Q: A cysteine sits on one helix of the binding site in this target, a DUF3253 domain-containing protein from Azohydromonas. The binder is a nanobody, numbered sequentially like the target.

Target: MTPDPPPADDVACAIERALLDLLAARDASASVCPSEVARQLWPAAWREHLSDVRAVARVLAVQGRVTVTQRGRVLDPQAPWRGALRLALGGRDNRVA

Starting nanobody: QVQLVESGGGLVQAGDSLRLSCAASGRTFSRFGMAWFRQAPGKEREFVAAISPSGGSTYYADSVRGRFTISKDNAKNTVNLRMNSLKSEDTAIYYCAATFGGNDYGAPNPLAYLYWGQGTQVTVSS

A model of the two together, with the target as the first chain:
């Protein structure tokens, strides 16, 4: 069964669904790069959407739903990111107590 | 893309009530958690209130709990902030914000929010 397509009028919702689906389809330790997400949604125009993927990834990382790494190090989602990133599922939801 | 537009700000007296509204564009409003933040001159933006996508869960900053009520109408694509017993320290620009999933995902952290309105001024005179 394929999942429903993302809503047509919200790029960020499409990215969220695609990223979480890619991560869910792999083992728990697997990661993806932002280009994998962009290429799935926009095979011909993926470079134009890398900044969108990174923006969604930051929101999800602040929420604790993904972990962002670079060269094996977990990055702070509140700090600037430079260079290539890896995205993985977060541990638990970052709930407010 | 989602656009948020706040309304209902103005000048009121201490002790008065005021209702802010935030209108959202787009067809995915029901998927978003919503929040209000505020920023007084010379201060950092601070969390006021948040509501889950369904409207079933609400969260408030301690400074407003018991005085402010957040509500969400998914049919009308709006979120509201009813502000009672206003104080001079409530004077600020109030911003509506939206994000994926439940707002308990770091609700007080403004970086957890993807979409922001331009703000509406609330001024409470004593």
């Amino acid at each position: 069964m394929t999942p429903d397509p993302p809503p047509a009028d919200d790029v960020a919702c499409a990215i969220e669904r695609a990223l979480l689906d890619l991560l869910a389809a792999r083992d728990a330790s697997a990661s993806v790069c932002p280009s994998e997400v962009a290429r799935q949604l926009w095979p011909a125009a993926w470079r134009e959407h890398l900044s969108d993927v990174r923006a969604v990834a930051r929101v999800l990382a602040v929420q604790g739903r993904v972990t962002v790494t670079q060269r094996g190090r977990v990055l702070d989602p509140q700090a600037p990111w430079r260079g290539a990133l890896r995205l993985a599922l977060g541990g638990r939801d970052n709930r407010v107590a | 893309q989602v656009q948020l537009v706040e309304s209902g700000g103005g000048l009121v007296q201490a002790g008065d009530s005021l209702r802010l509204s935030c209108a959202a564009s787009g067809r995915t409003f029901s998927r978003f958690g919503m929040a209000w933040f505020r920023q007084a001159p010379g201060k950092e933006r601070e969390f006021v209130a948040a509501i889950s996508p369904s409207g079933g869960s609400t969260y408030y900053a301690d400074s407003v709990r018991g005085r402010f009520t957040i509500s969400k109408d998914n049919a009308k694509n709006t979120v509201n902030l009813r502000m009672n017993s206003l104080k001079s320290e409530d004077t600020a620009i109030y911003y509506c914000a939206a994000t994926f999933g439940g707002n308990d995902y770091g609700a007080p952290n403004p970086l957890a929010y993807l979409y922001w309105g331009q703000g509406t001024q609330v001024t409470v005179s004593s």

How do they meet?

A: Every structure and binding outcome here is a prediction, with no affinity measurement behind it. The nanobody's CDR1 lies against the target's Asp9, Cys13 and Glu16. CDR3 reaches that same helix and another carrying Val56, Val59, Val62 and Gln63.

Q: The binder's Tyr105, in CDR3, rests against the target's Gln63 and Arg65. What does Y105F do?

A: Predicted binding is essentially unchanged, so the starting design remains the current lead. The pose shifts, and Phe105 keeps Gln63 but leaves Arg65. The binder's Thr28 gains hydrogen bonds to the target's Asp9 while its Tyr115 loses one to Asp10, so gains and losses may cancel.

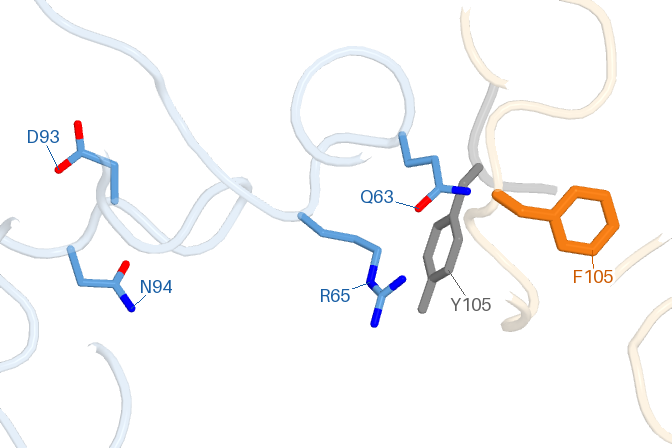
Y105F near Gln63 and Arg65, with the old side chain gray, the new one orange and target residues blue. These views use one predicted model apiece and draw its polar contacts as dashes; only those that persist from model to model count as bonds in the text.

Q: Phe100 in CDR3 touches the target's Ala12, Cys13, Glu16, Val56, Val59 and Leu60, and its backbone hydrogen-bonds to Gln63. What about F100L?

A: The modelled interaction gets stronger, and this variant becomes the current lead. Leu100 gives up Val59 and Leu60 but keeps the rest, and the binder's Arg31 gains a salt bridge to the target's Asp9. A smaller, more flexible hydrophobic side chain may settle more easily between the helices.

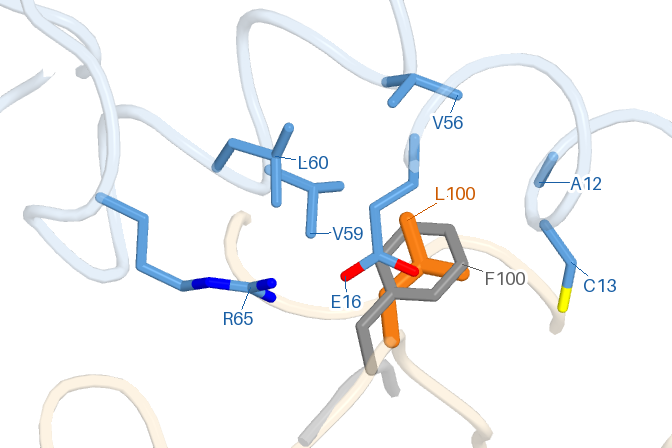
F100L among the target's Ala12, Cys13, Glu16 and Val56.

Q: With Leu100 in place, the binder's Tyr105 touches only the target's Gln63. How does Y105F fare here?

A: Predicted binding is reduced, so tyrosine stays. Phe105 has no lasting contact with the target, and the binder's Thr28 comes away from Asp10. The ring's placement seems to depend on the surrounding loop.

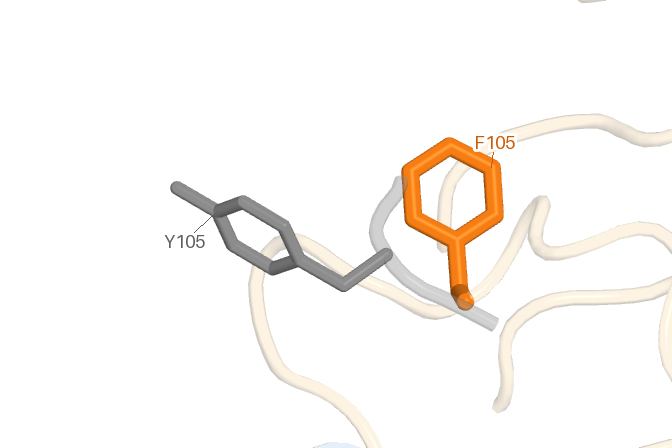
Y105F, with the earlier binder laid onto the new pose and no target residue close enough to draw.

Q: What about Y105Q with L114T? In CDR3, Tyr105 leans on the target's Gln63, and Leu114 on Ala55 and Val59.

A: This variant is expected to be a much weaker binder and is set aside. It has no reliable pose. A short, polar threonine may cover the nonpolar patch poorly, though the glutamine could also be responsible.

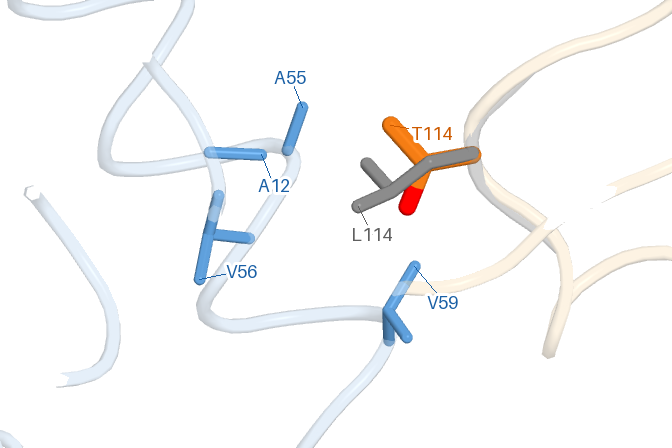
L114T overlaid on the earlier pose, near the target's Ala55 and Val59.

Q: CDR3's Leu111 lies against the target's Val62 and Gln78, while Ala112 only grazes Val59, Val62 and Gln63. What follows from L111P with A112G?

A: The modelled interaction gets far weaker, and the current lead stands. The nanobody cannot be placed with confidence. Proline restricts the backbone and glycine loosens it, so together they may reshape the loop.

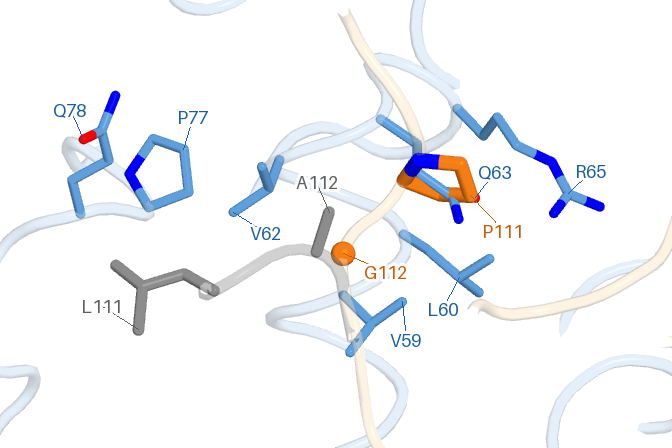
L111P and A112G overlaid on the earlier pose, near the target's Val59, Val62 and Gln78.

Q: And Y113W with L114W? The binder's Tyr113 just brushes the target's Val59, and Leu114 contacts Ala55 and Val59.

A: Predicted binding is sharply reduced, and neither substitution is kept. No dependable pose emerges. Adjacent tryptophans may be too bulky to lie against this helix.

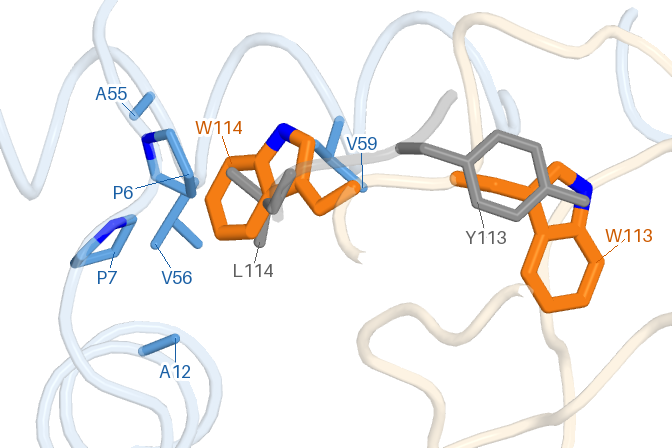
Y113W and L114W near the target's Ala55, Val56 and Val59.

Q: Thr28 in CDR1 touches the target's Asp9 and Asp10, and Tyr115 in CDR3 hydrogen-bonds to Asp10. What do T28Q and Y115W do together?

A: They give what is expected to be a stronger binder, the new current lead. Gln28 hydrogen-bonds to Asp10 and, through its backbone, to Asp9, and also reaches Cys13. Trp115 lies against Pro6, Asp9 and Ala12 and hydrogen-bonds to the backbone of Pro7. The binder's Arg27 gains a salt bridge to Asp10 as Arg31 loses its own to Asp9. The longer amide and broader ring both plausibly suit this acidic, proline-rich stretch, but their contributions cannot be separated.

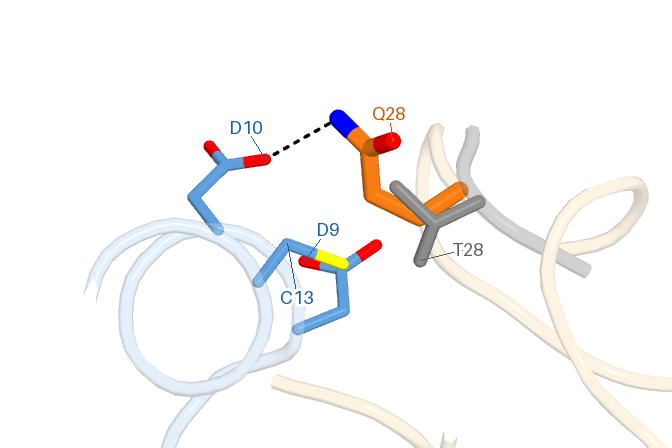
T28Q beside the target's Asp9, Asp10 and Cys13.

Q: The binder's Leu100 touches the target's Ala12, Cys13, Glu16 and Val56, with backbone hydrogen bonds to Gln63 and Arg65. What happens with L100Y?

A: The modelled interaction gets much weaker, so leucine stays. Tyr100 keeps Ala12, Cys13 and Glu16 but loses Val56 and those backbone bonds, and the binder's Thr99 loses its hydrogen bond to Gln63. Phenylalanine fits here in the starting design, so the added hydroxyl may be too long or too polar for the space.

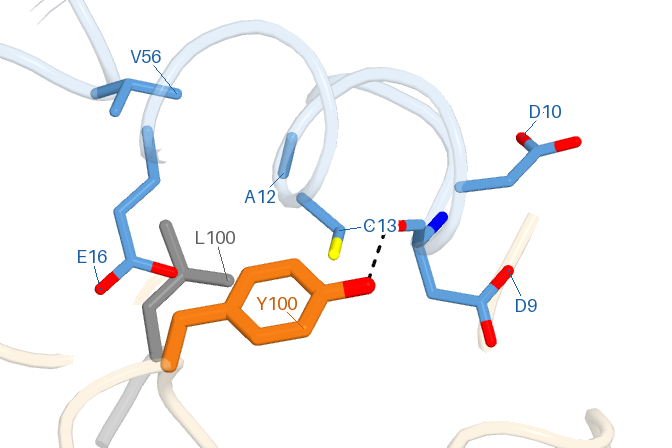
L100Y near the target's Ala12, Cys13, Glu16 and Val56.

Q: In CDR3, Gly106 has no regular target contact, and Leu111 sits against the target's Val62 and Gln78. How about G106D with L111V?

A: Predicted binding is greatly reduced, and both are dropped. The pose moves, taking Asp106 to Ala55 and Val111 to Val11, Ala12 and Val56. The binder's Arg27 loses its salt bridge and Thr99 its hydrogen bond. The loop may need glycine's flexibility or leucine's reach to hold its position.

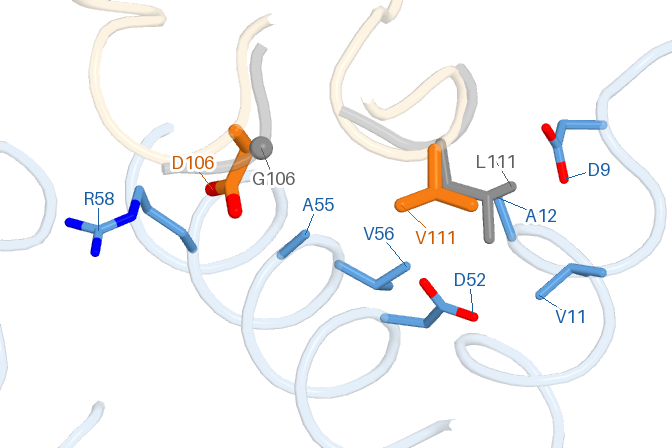
G106D and L111V, with the earlier binder laid onto the new pose, near the target's Val11, Ala12, Ala55 and Val56.

Q: The binder's Thr99 hydrogen-bonds to the target's Gln63, while Asn109 touches Val62 and hydrogen-bonds to Gln78. What comes of T99F with N109Y?

A: A far weaker binder is expected, leaving the current lead in place. The pose is too uncertain to read. Large rings replacing small polar side chains could crowd CDR3.

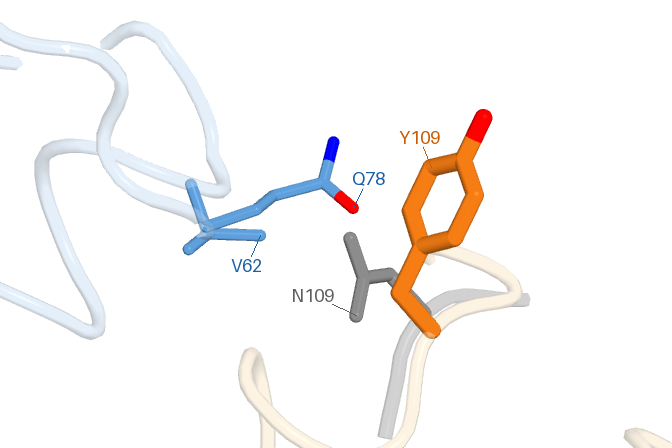
N109Y overlaid on the earlier pose, beside the target's Val62 and Gln78.

Q: What about N109M with L114V? The binder's Asn109 meets the target's Val62 and Gln78, and Leu114 meets Ala55 and Val59.

A: The modelled interaction gets markedly weaker, so the pair is not adopted. There is no trustworthy pose. Methionine lacks asparagine's hydrogen-bonding amide and valine is shorter than leucine, and either could matter.

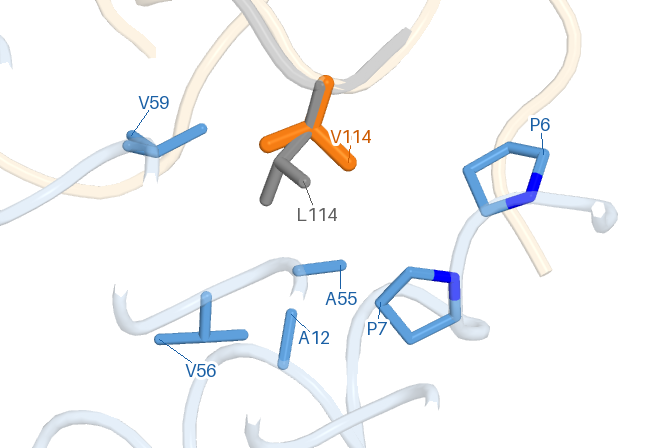
L114V overlaid on the earlier pose, near the target's Ala55, Val56 and Val59.

Q: The binder's Leu100 sits between the target's Cys13 and Val56, and Asn109 bonds to Gln78. What do L100W and N109G do?

A: Predicted binding is heavily reduced, and the current lead holds. No convincing placement appears. Tryptophan may overfill the space between the helices, while glycine removes the side chain facing Gln78.

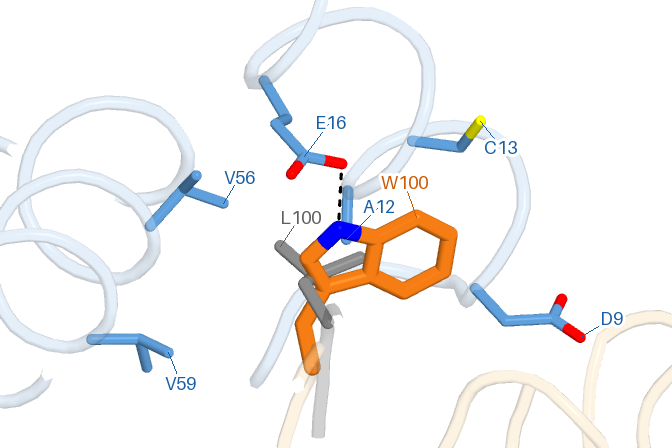
L100W near the target's Ala12, Cys13, Glu16 and Val56.

Q: And L100T with L111D? The binder's Leu100 nestles among the target's Ala12, Cys13, Glu16 and Val56, and Leu111 against Val62 and Gln78.

A: This is expected to be a much weaker binder, so both leucines stay. The pose is again unresolved. Threonine may underfill its space, and a charge beside Val62 could be costly.

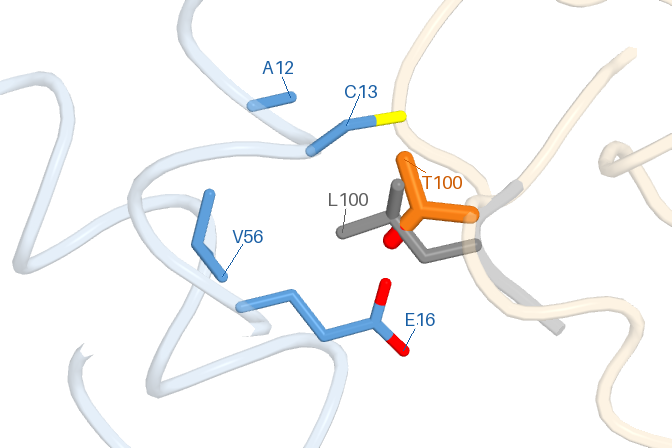
L100T overlaid on the earlier pose, among the target's Ala12, Cys13, Glu16 and Val56.

Q: In CDR3, Gly102 makes no persistent target contact and Tyr105 touches the target's Gln63. What about G102F with Y105F?

A: Predicted binding is improved, and the pair joins the current lead. The backbone of Phe102 hydrogen-bonds to the target's Asn94 and Arg95, while Phe105 lies against Gln63, Gly64 and Arg92. The binder's Asp104 gains a salt bridge to Arg95, although Thr99 loses its bond to Gln63. Y105F alone does not help in earlier backgrounds, so Phe102 may shape the loop to meet the target's C-terminal tail, but it is never tried alone.

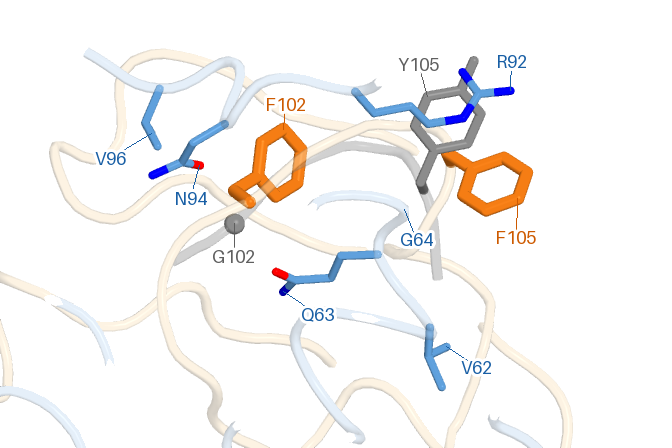
G102F and Y105F near the target's Gln63, Gly64, Arg92 and Asn94.

Q: Arg31 in CDR1 touches the target's Cys13, and Leu111 in CDR3 touches Val62 and Gln78. How does R31G with L111N fare?

A: The modelled interaction stays about as strong, and the current lead is retained. Gly31 makes no stable contact, and the binder's Gln28 loses its hydrogen bond to Asp10. Asn111 leaves Val62 but hydrogen-bonds to Gln78, which may compensate. Position 111 evidently need not be hydrophobic.

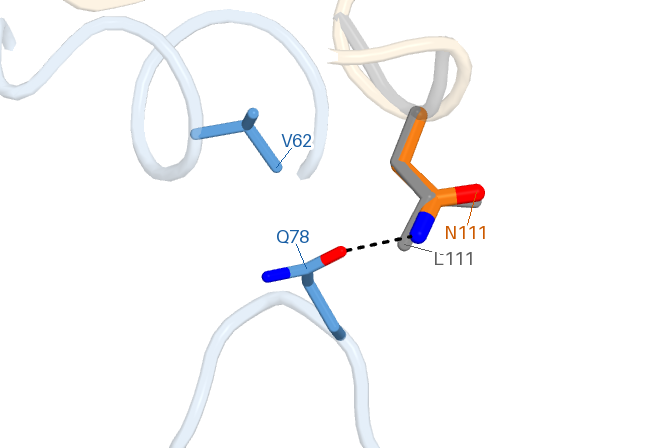
L111N beside the target's Val62 and Gln78.

Q: The binder's Leu100 lies between the helices by the target's Cys13 and Val56, and the backbone of Phe102 bonds to Asn94 and Arg95. What happens with L100Y and F102Y?

A: Predicted binding is drastically reduced, and neither is carried forward. No reliable pose remains. L100Y is harmful by itself in an earlier background and could explain this, so little can be said about Tyr102.

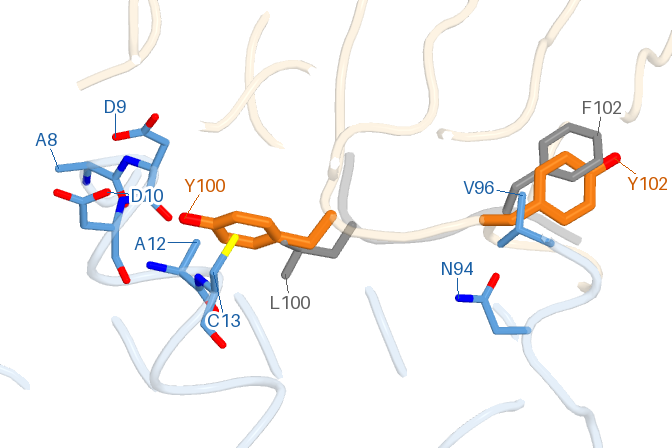
L100Y and F102Y overlaid on the earlier pose, near the target's Ala12, Cys13, Asn94 and Val96.

Q: The binder's Phe105 rests on the target's Gln63, Gly64 and Arg92, and Tyr113 skims Val59. What about F105W with Y113W?

A: The modelled interaction gets far weaker, and the current lead stays. The pose shifts, neither tryptophan holds a target contact, and the binder's Gln28 loses its grip on Asp9 and Asp10. Extra bulk at either position may dislodge CDR3.

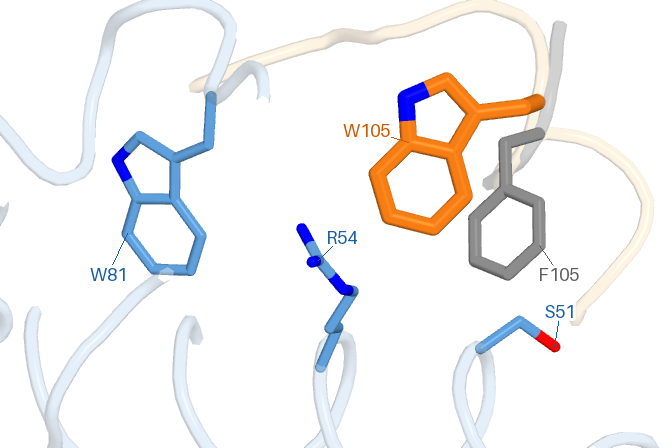
F105W, with the earlier binder laid onto the new pose, near the target's Ser51, Arg54 and Trp81.

Q: Which design comes out best overall?

A: The one carrying T28Q, F100L, G102F, Y105F and Y115W. It is expected to be a much stronger binder than the start, and its interface is predicted with confidence.

Final nanobody: QVQLVESGGGLVQAGDSLRLSCAASGRQFSRFGMAWFRQAPGKEREFVAAISPSGGSTYYADSVRGRFTISKDNAKNTVNLRMNSLKSEDTAIYYCAATLGFNDFGAPNPLAYLWWGQGTQVTVSS

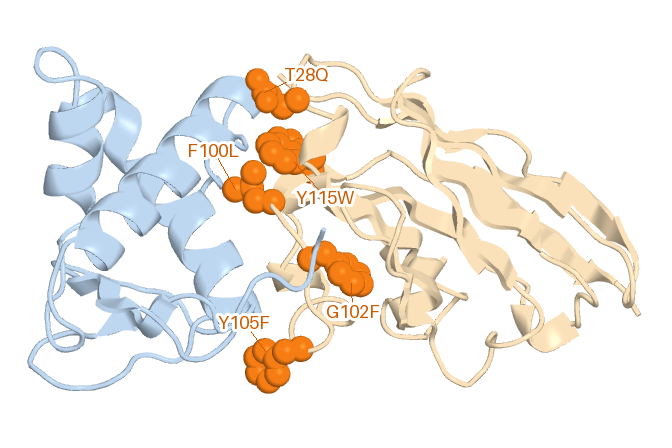
The final complex, with the target pale blue, the binder pale orange and side chains that differ from the start as orange spheres.

Q: What does this target want from a binder?

A: The predictions favor a medium-sized hydrophobic side chain at binder position 100, between the target's helices, with leucine ahead of phenylalanine. They favor polar and positive partners for the target's Asp9 and Asp10, supplied by Gln28 and Arg27, alongside the broad ring of Trp115 against Pro6 and Ala12. At the target's tail, they favor Phe102 and Phe105 together, with the acidic Asp104 facing Arg95.

They also support keeping the binder's Leu114 over Ala55 and Val59, and Asn109 beside Val62, although these positions only ever change alongside others. Arg31 and Leu111 look more negotiable, since glycine and asparagine are tolerated there as a pair. The clearest thing to avoid is tyrosine at 100. On evidence from paired substitutions only, the predictions also disfavor tryptophan at 100, 105, 113 or 114, threonine at 100, and proline, valine or aspartate at 111.